The target is a YokE-like PH domain-containing protein from unclassified Candidatus Saccharibacteria: MDKGTEKLYDVAIKAHDILFSANTVFPFTLFPNTITIDREKVTIVHRPFFRMAKIVSVRIHDLLNVESDVGPFFGTLHLTSRYFLNNPESINFLWRSETAKAQRLLQGYIIAQHEKVNCSNIPKDELIVLLDDLGRGASD

The starting design is a 74-residue minibinder: SNDDDDYIITKKGKRIYRYEVEKLGYGKPAKNKKQAKKKIEVAEEFLENDEFKLSKIQKSATRSYIKELEAFLQ

Structure prediction before any mutation:
């Protein structure tokens, strides 16, 4: 792993309360892709090849949409941000339950922002529950 | 969502749950021959089953891992 990339990855993980984190099920074996959601952003780390990494962070207030494609074994998340040159960022090969959880948390954040809810003072464990409930909002 | 929903199905119809894959330590060197054989079984399923849609790089890495495990068994 490149030390500059490792440092950036570490900062993205350590800077904020982590609400959710998942590694891809069948990552590039030695270089797992990761999605992490904290209080301020979603970070996806791609490790496509030897000594390479692509780190993409989307600030939650810049997040426009989250979509999930759930297959028979795995799921894929697609994130749309106003700063992504109109190309959604994706992470695939998550377990289906992890895909669903991440999608609900991010959808909850989008709803909370639309309703102008201040989440900064909510304790981490309570925030996870509230965002999950919000993301299920009109489910069923 | 339900963690029981996290599994794969092999070509022979065997269900392999998430906790089994995670417990196996996939990607790490084998500690014994039994573990090596199980790692190969999982790696071959990932490689052969088109539902996983592995990239060329992922397939190459998986094949290299299998070769390491086969060398361990000899």
């Amino acid at each position: 792993m490149d030390k500059g990339t490792e440092k950036l990855y570490d900062v993205a993980i350590k800077a904020h309360d982590i609400l959710f984190s998942a590694n891809t099920v069948f990552p590039f074996t030695l270089f797992p892709n990761t999605i992490t959601i904290d209080r301020e952003k979603v970070t996806i780390v791609h490790r496509p090849f030897f000594r390479m990494a692509k780190i993409v962070s989307v600030r939650i207030h810049d997040l426009l949409n989250v979509e999930s494609d759930v297959g028979p074994f795995f799921g894929t998340l697609h994130l749309t941000s106003r700063y992504f040159l109109n190309n959604p960022e994706s992470i695939n090969f998550l377990w289906r339950s992890e895909t669903a959880k991440a999608q609900r948390l991010l959808q909850g954040y989008i709803i909370a922002q639309h309703e102008k809810v201040n989440c900064s003072n909510i304790p981490k464990d309570e925030l996870i529950v509230l965002l999950d409930d919000l993301g299920r909002g009109a489910s069923d | 969502s339900n963690d029981d929903d996290d599994y794969i199905i092999t070509k022979k119809g065997k269900r392999i749950y998430r906790y089994e894959v995670e417990k196996l330590g996939y990607g790490k060197p084998a500690k014994n021959k039994k573990q090596a054989k199980k790692k190969i079984e999982v790696a071959e399923e990932f490689l052969e089953n088109d539902e996983f849609k592995l990239s060329k790089i992922q397939k190459s890495a998986t094949r290299s891992y299998i070769k390491e495990l086969e060398a361990f068994l000899q």

The site is rich in aromatic rings. Target Val25, Phe26, Phe28, Thr29 and Leu30 form a largely hydrophobic loop, joined by Pro72, Phe73 and the strand residues Phe74, Phe93 and Trp95. Target Arg96, Ser97 and Glu98 add a polar, helical edge. Every structure and outcome here is a computed view of the interface, with no laboratory measurement behind it. All substitutions are in the binder.

With Gly27 to Asn and Phe46 to Lys, is the mutant predicted to bind more strongly or more weakly than the starting design?

Result: Far more weakly. Binder Phe46, in the second helix, rests against target Phe26, while Gly27 grazes target Thr29 and Leu30. The mutant has no reliable placement. A charge in place of a ring may spoil the hydrophobic contact, but either substitution could be responsible.

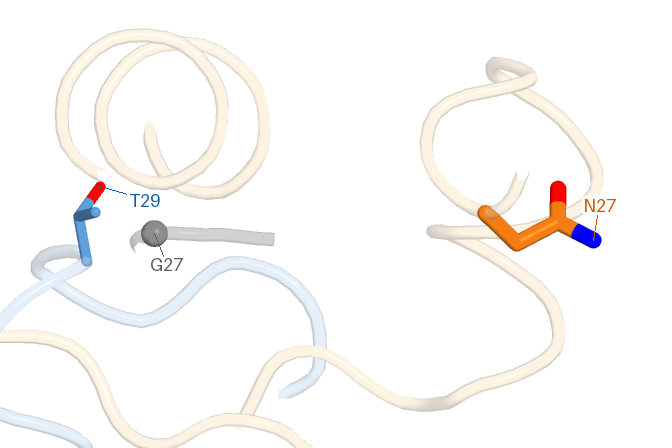
Gly27 to Asn is overlaid on the earlier pose, with the old residue gray, the new one orange and target Thr29 blue. Only one of the repeated predictions is pictured each time, with dashes for its possible hydrogen bonds; the description keeps to bonds found in a majority of the models.

Do Phe46 to Tyr and Phe52 to Tyr improve predicted recognition of the target?

Result: No, recognition worsens. The original rings meet target Phe26 and the Phe73–Phe74 pair, respectively. The mutant's pose is uncertain, but its added hydroxyls may be costly to bury among nonpolar rings.

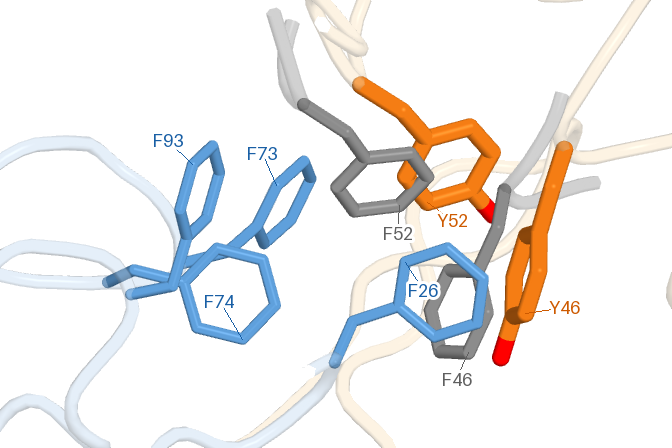
Phe46 to Tyr and Phe52 to Tyr are overlaid on the earlier pose beside target Phe26, Phe73, Phe74 and Phe93.

Does Asp3 to Ser improve the modelled fit at the interface?

Result: No, predicted binding is about the same, so we keep the starting design. Either side chain in this loop only brushes target Ser97, suggesting that the charge matters little.

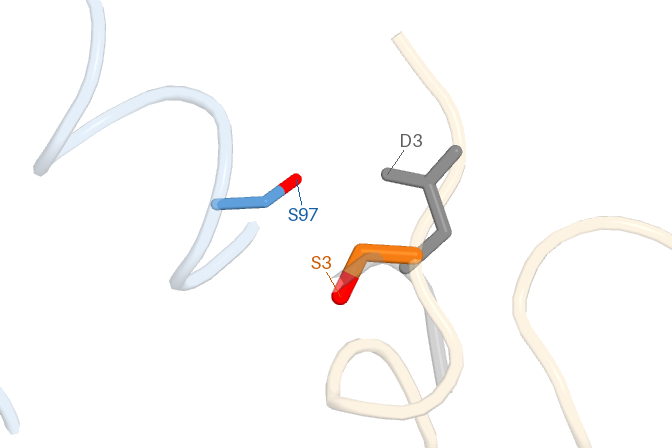
Asp3 to Ser is shown near target Ser97.

Should Gln58 to Asp with Ala71 to Lys count as a predicted gain in binding?

Result: Yes, and this becomes the best design so far. Both positions lie in the third helix. Gln58 lay against target Phe28, whereas Asp58 meets target Phe26. Position 71 has no lasting contact before or after, and binder Asp5 loses its salt bridge to target Arg96. These contacts do not readily explain the gain, and neither substitution can be credited alone.

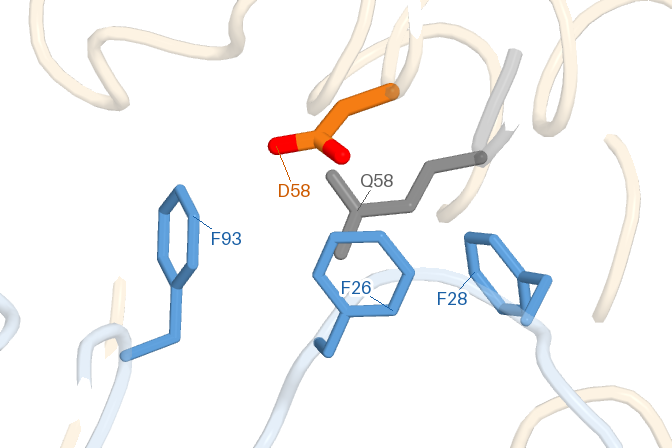
Gln58 to Asp is shown with target Phe26, Phe28 and Phe93.

After Arg18 to Ala and Phe52 to Met, should we expect a worse binder than the best design so far?

Result: Yes, predicted binding is far worse, with no dependable pose. Binder Arg18, in the first helix, lies against target Trp95 and forms a salt bridge with target Glu98. Alanine lacks that reach and charge, while methionine removes the ring facing target Phe73 and Phe74. Either loss could matter.

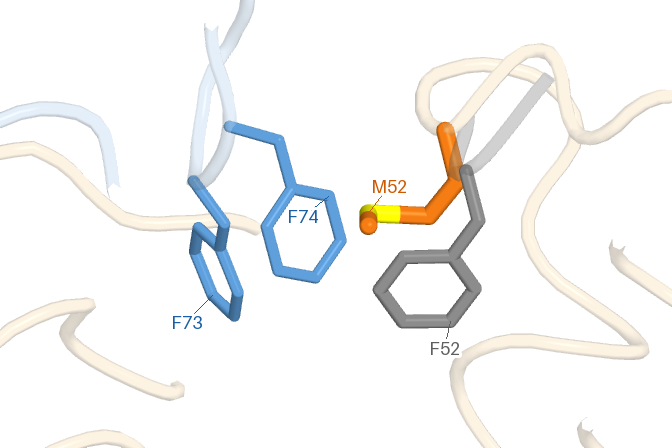
Phe52 to Met is shown with target Phe73 and Phe74.

Does Glu22 to Phe weaken predicted binding?

Result: Yes, greatly. Glu22, in the first helix, only skims target Trp95, and the mutant cannot be placed with confidence. So light a contact explains little, though the ring may be too bulky here.

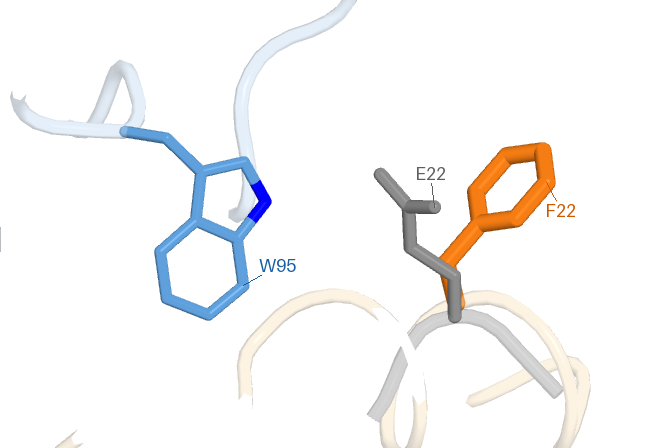
Glu22 to Phe is overlaid on the earlier pose beside target Trp95.

Is the Arg18 to Pro mutant predicted to be a stronger or weaker binder than the best design so far?

Result: Much weaker, and its pose is unresolved. Proline cannot reproduce arginine's contacts with target Trp95 and Glu98, and it may also distort the helix.

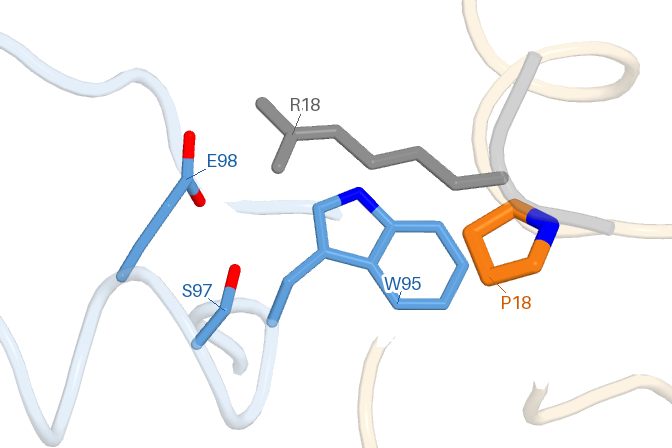
Arg18 to Pro is overlaid on the earlier pose beside target Trp95, Ser97 and Glu98.

Do Asp5 to Glu and Phe52 to Ser confer better predicted recognition?

Result: No, it worsens. Loop position 5 merely trades a glancing contact with target Arg96 for one with Ser97. Binder Ser52, however, loses the packing against target Phe73 and Phe74, which seems the likelier cause.

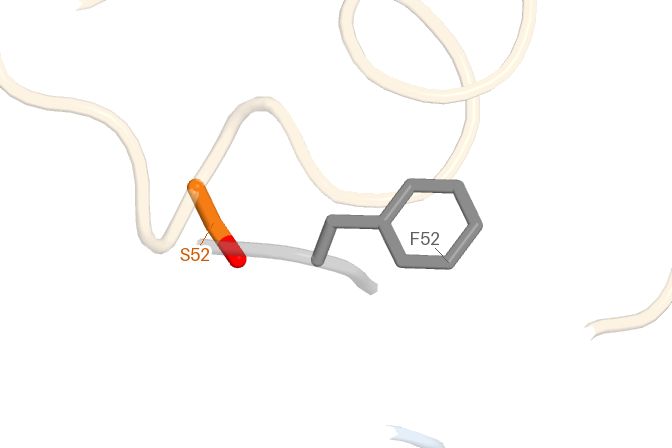
Phe52 to Ser is shown with the old binder overlaid on the new pose.

Do Ile9 to Thr and Gly27 to Leu improve modelled complementarity?

Result: No, predicted binding falls sharply, and no clear pose emerges. Ile9, on the binder's strand, contacts target Phe73, and threonine offers less nonpolar surface. Gly27 lies lightly against target Phe28, Thr29 and Leu30, where leucine may not fit.

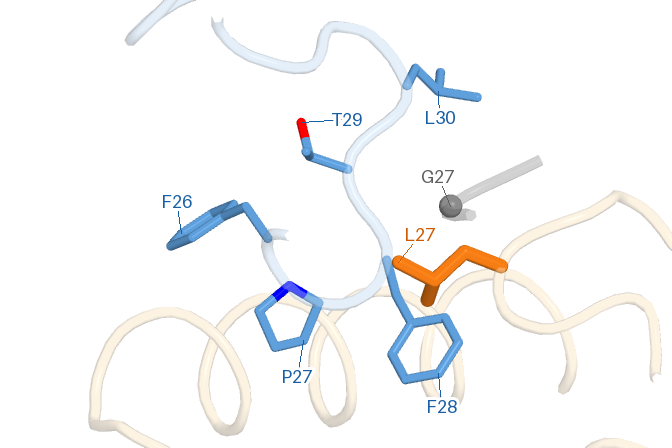
Gly27 to Leu is overlaid on the earlier pose beside target residues Phe26 through Leu30.

Is Gly27 to Val with Asp58 to Ile expected to gain binding?

Result: No, the predicted loss is large. Asp58 had contacted target Phe26, and the new contacts are uncertain. Asparagine, leucine and valine at binder position 27 have all accompanied large losses, suggesting that this loop needs glycine's small size or flexibility, although none was tried alone.

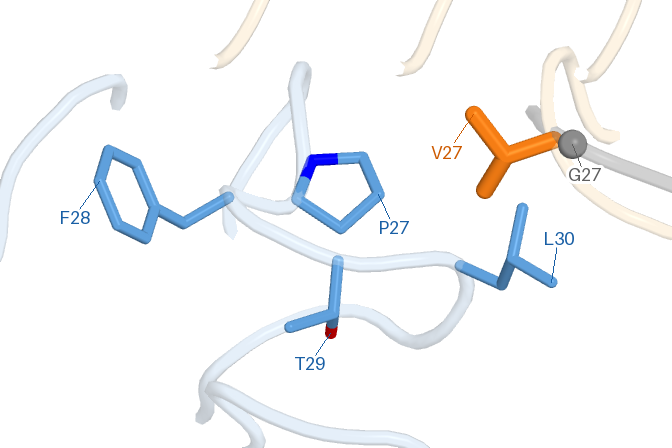
Gly27 to Val is shown with target Pro27, Phe28, Thr29 and Leu30.

Is predicted binding worse after Ile8 to Thr and Lys39 to Gln?

Result: Yes, far worse, without a trustworthy pose. Ile8, on the strand, sits against target Phe73 and Phe74, whereas Lys39, in the second helix, makes no consistent contact. That points to lost hydrophobic packing at position 8, without proving it.

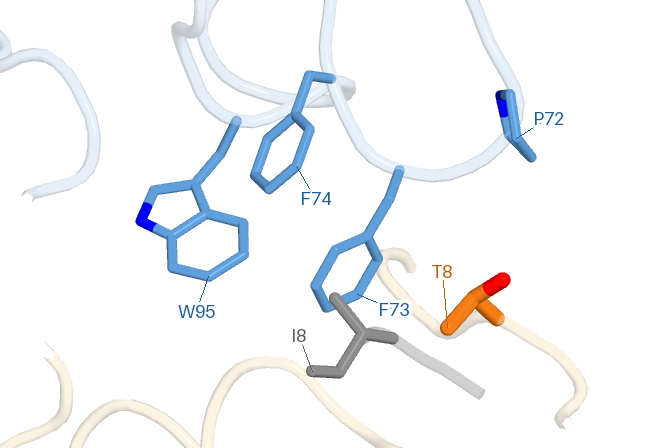
Ile8 to Thr is shown with target Pro72, Phe73, Phe74 and Trp95.

Do Tyr7 to Arg and Glu22 to Leu make a weaker binder in the prediction?

Result: Yes, much weaker, and its placement is unclear. Tyr7, on the strand, grazes target Phe73 and Trp95, and Glu22 grazes that same tryptophan. Both hydrophobic replacements of Glu22 have fared badly, hinting at a polar preference, though Arg7 may contribute here.

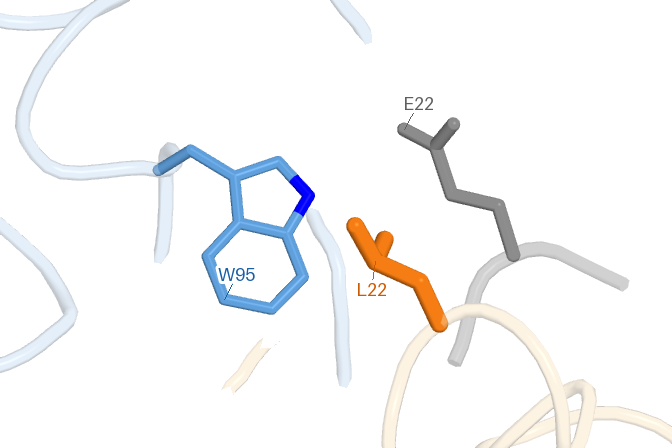
Glu22 to Leu is shown with target Trp95.

Does Ala43 to Ser give stronger or weaker predicted binding than the best design so far?

Result: Neither, it is about on par and is not kept. Ala43, in the second helix, touches target Phe28, while serine makes no steady contact. This small contact appears dispensable.

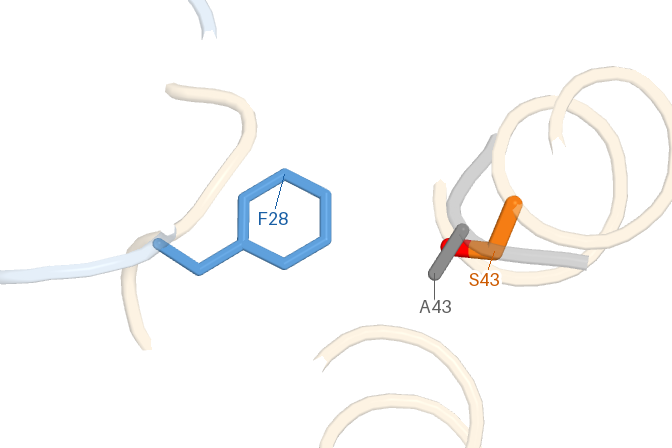
Ala43 to Ser is shown with target Phe28.

Does Asp6 to Ala improve predicted recognition?

Result: No, it becomes far worse. Loop residue Asp6 nestles against target Trp95 and Ser97, hydrogen bonding to the backbone of target Arg96 and Ser97 and to the Ser97 side chain. Alanine's methyl cannot form these bonds, and the mutant has no convincing pose, so Asp6 probably serves as an anchor.

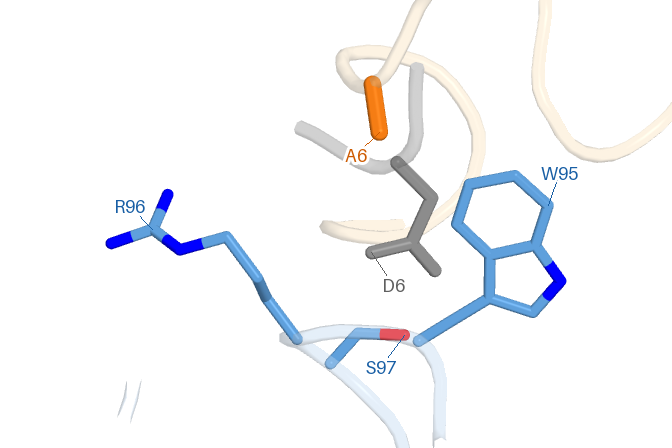
Asp6 to Ala is overlaid on the earlier pose beside target Trp95, Arg96 and Ser97.

Does Phe52 to His improve the computed fit?

Result: No, predicted binding worsens. Histidine still meets target Phe73 and Phe74 and adds Phe93, so lost contacts are not the explanation. Its more polar ring may suit this hydrophobic patch less well.

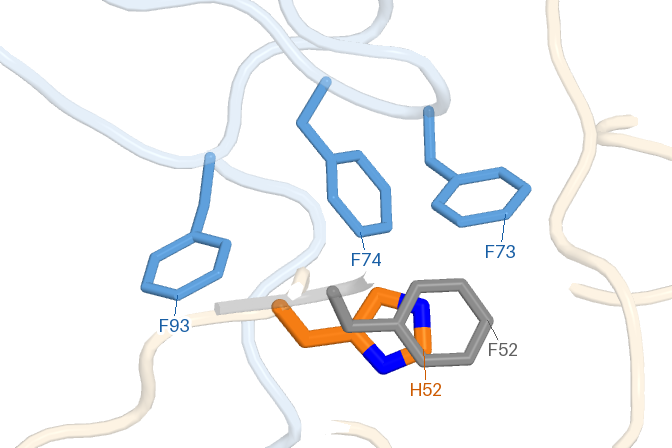
Phe52 to His is shown with target Phe73, Phe74 and Phe93.

Should Tyr26 to Leu be considered a predicted gain in binding?

Result: Yes, and it becomes the best design so far. This loop position switches from target Val25 to Phe28, and binder Glu22 gains a hydrogen bond to target Trp95. The smaller, nonpolar leucine may let the surfaces settle together better.

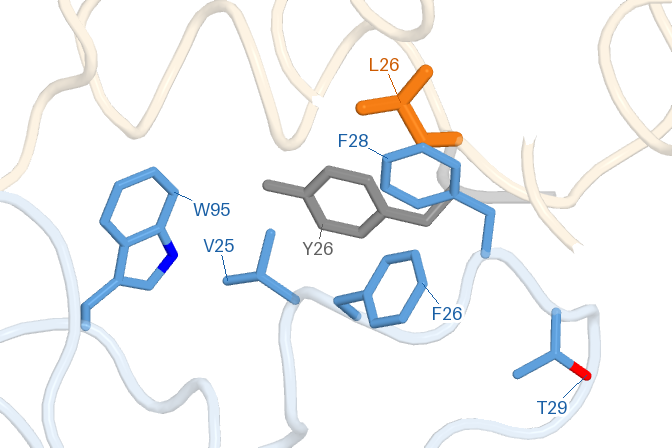
Tyr26 to Leu is shown with target Val25, Phe26, Phe28, Thr29 and Trp95.

After Ile9 to Lys, is predicted binding worse than for the best design so far?

Result: No, it is better, and the substitution is kept. Lysine retains the contact with target Phe73, and binder Tyr7 now lies firmly against that ring too. Lysine's hydrocarbon stem may supply the packing while its charged tip stays in water.

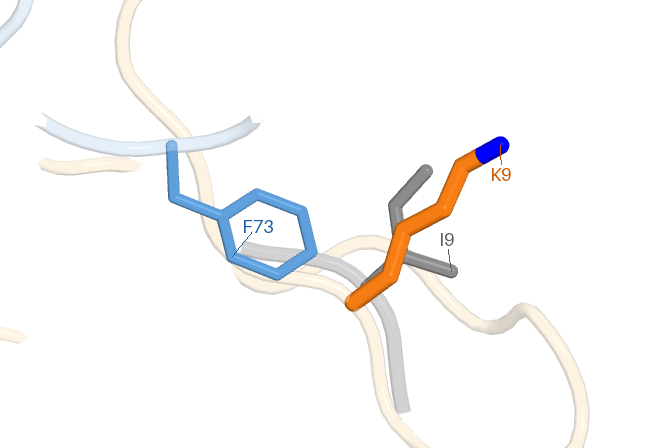
Ile9 to Lys is shown with target Phe73.

The best design overall carries Ile9 to Lys, Tyr26 to Leu, Gln58 to Asp and Ala71 to Lys. It has a confidently modelled interface and is predicted to bind far better than the start.

Its sequence is: SNDDDDYIKTKKGKRIYRYEVEKLGLGKPAKNKKQAKKKIEVAEEFLENDEFKLSKIDKSATRSYIKELEKFLQ

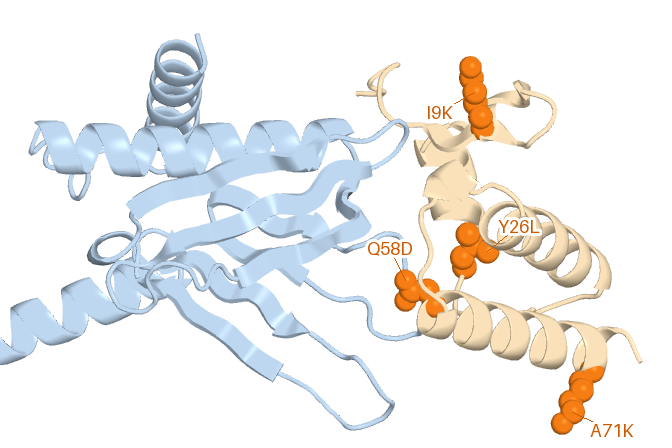
The final complex shows the target in pale blue, the binder in pale orange and the changed side chains as orange spheres.

So what does this target want? At its polar edge, the predictions favor binder Asp6 for hydrogen bonds to target Arg96 and Ser97, Arg18 for target Trp95 and Glu98, and Glu22 for a hydrogen bond to target Trp95. Against its phenylalanines, they favor nonpolar side chains: binder Leu26 and Phe52, and probably Ile8 and Phe46, which were changed only alongside other residues. They also prefer lysine to isoleucine at binder position 9, and favor Asp58 and Lys71 taken together.

The predictions argue against removing binder Asp6 or Arg18, making position 22 hydrophobic, or adding polarity at position 52 and probably 8 and 46. Binder position 27, beside the target's loop, appears best left as glycine.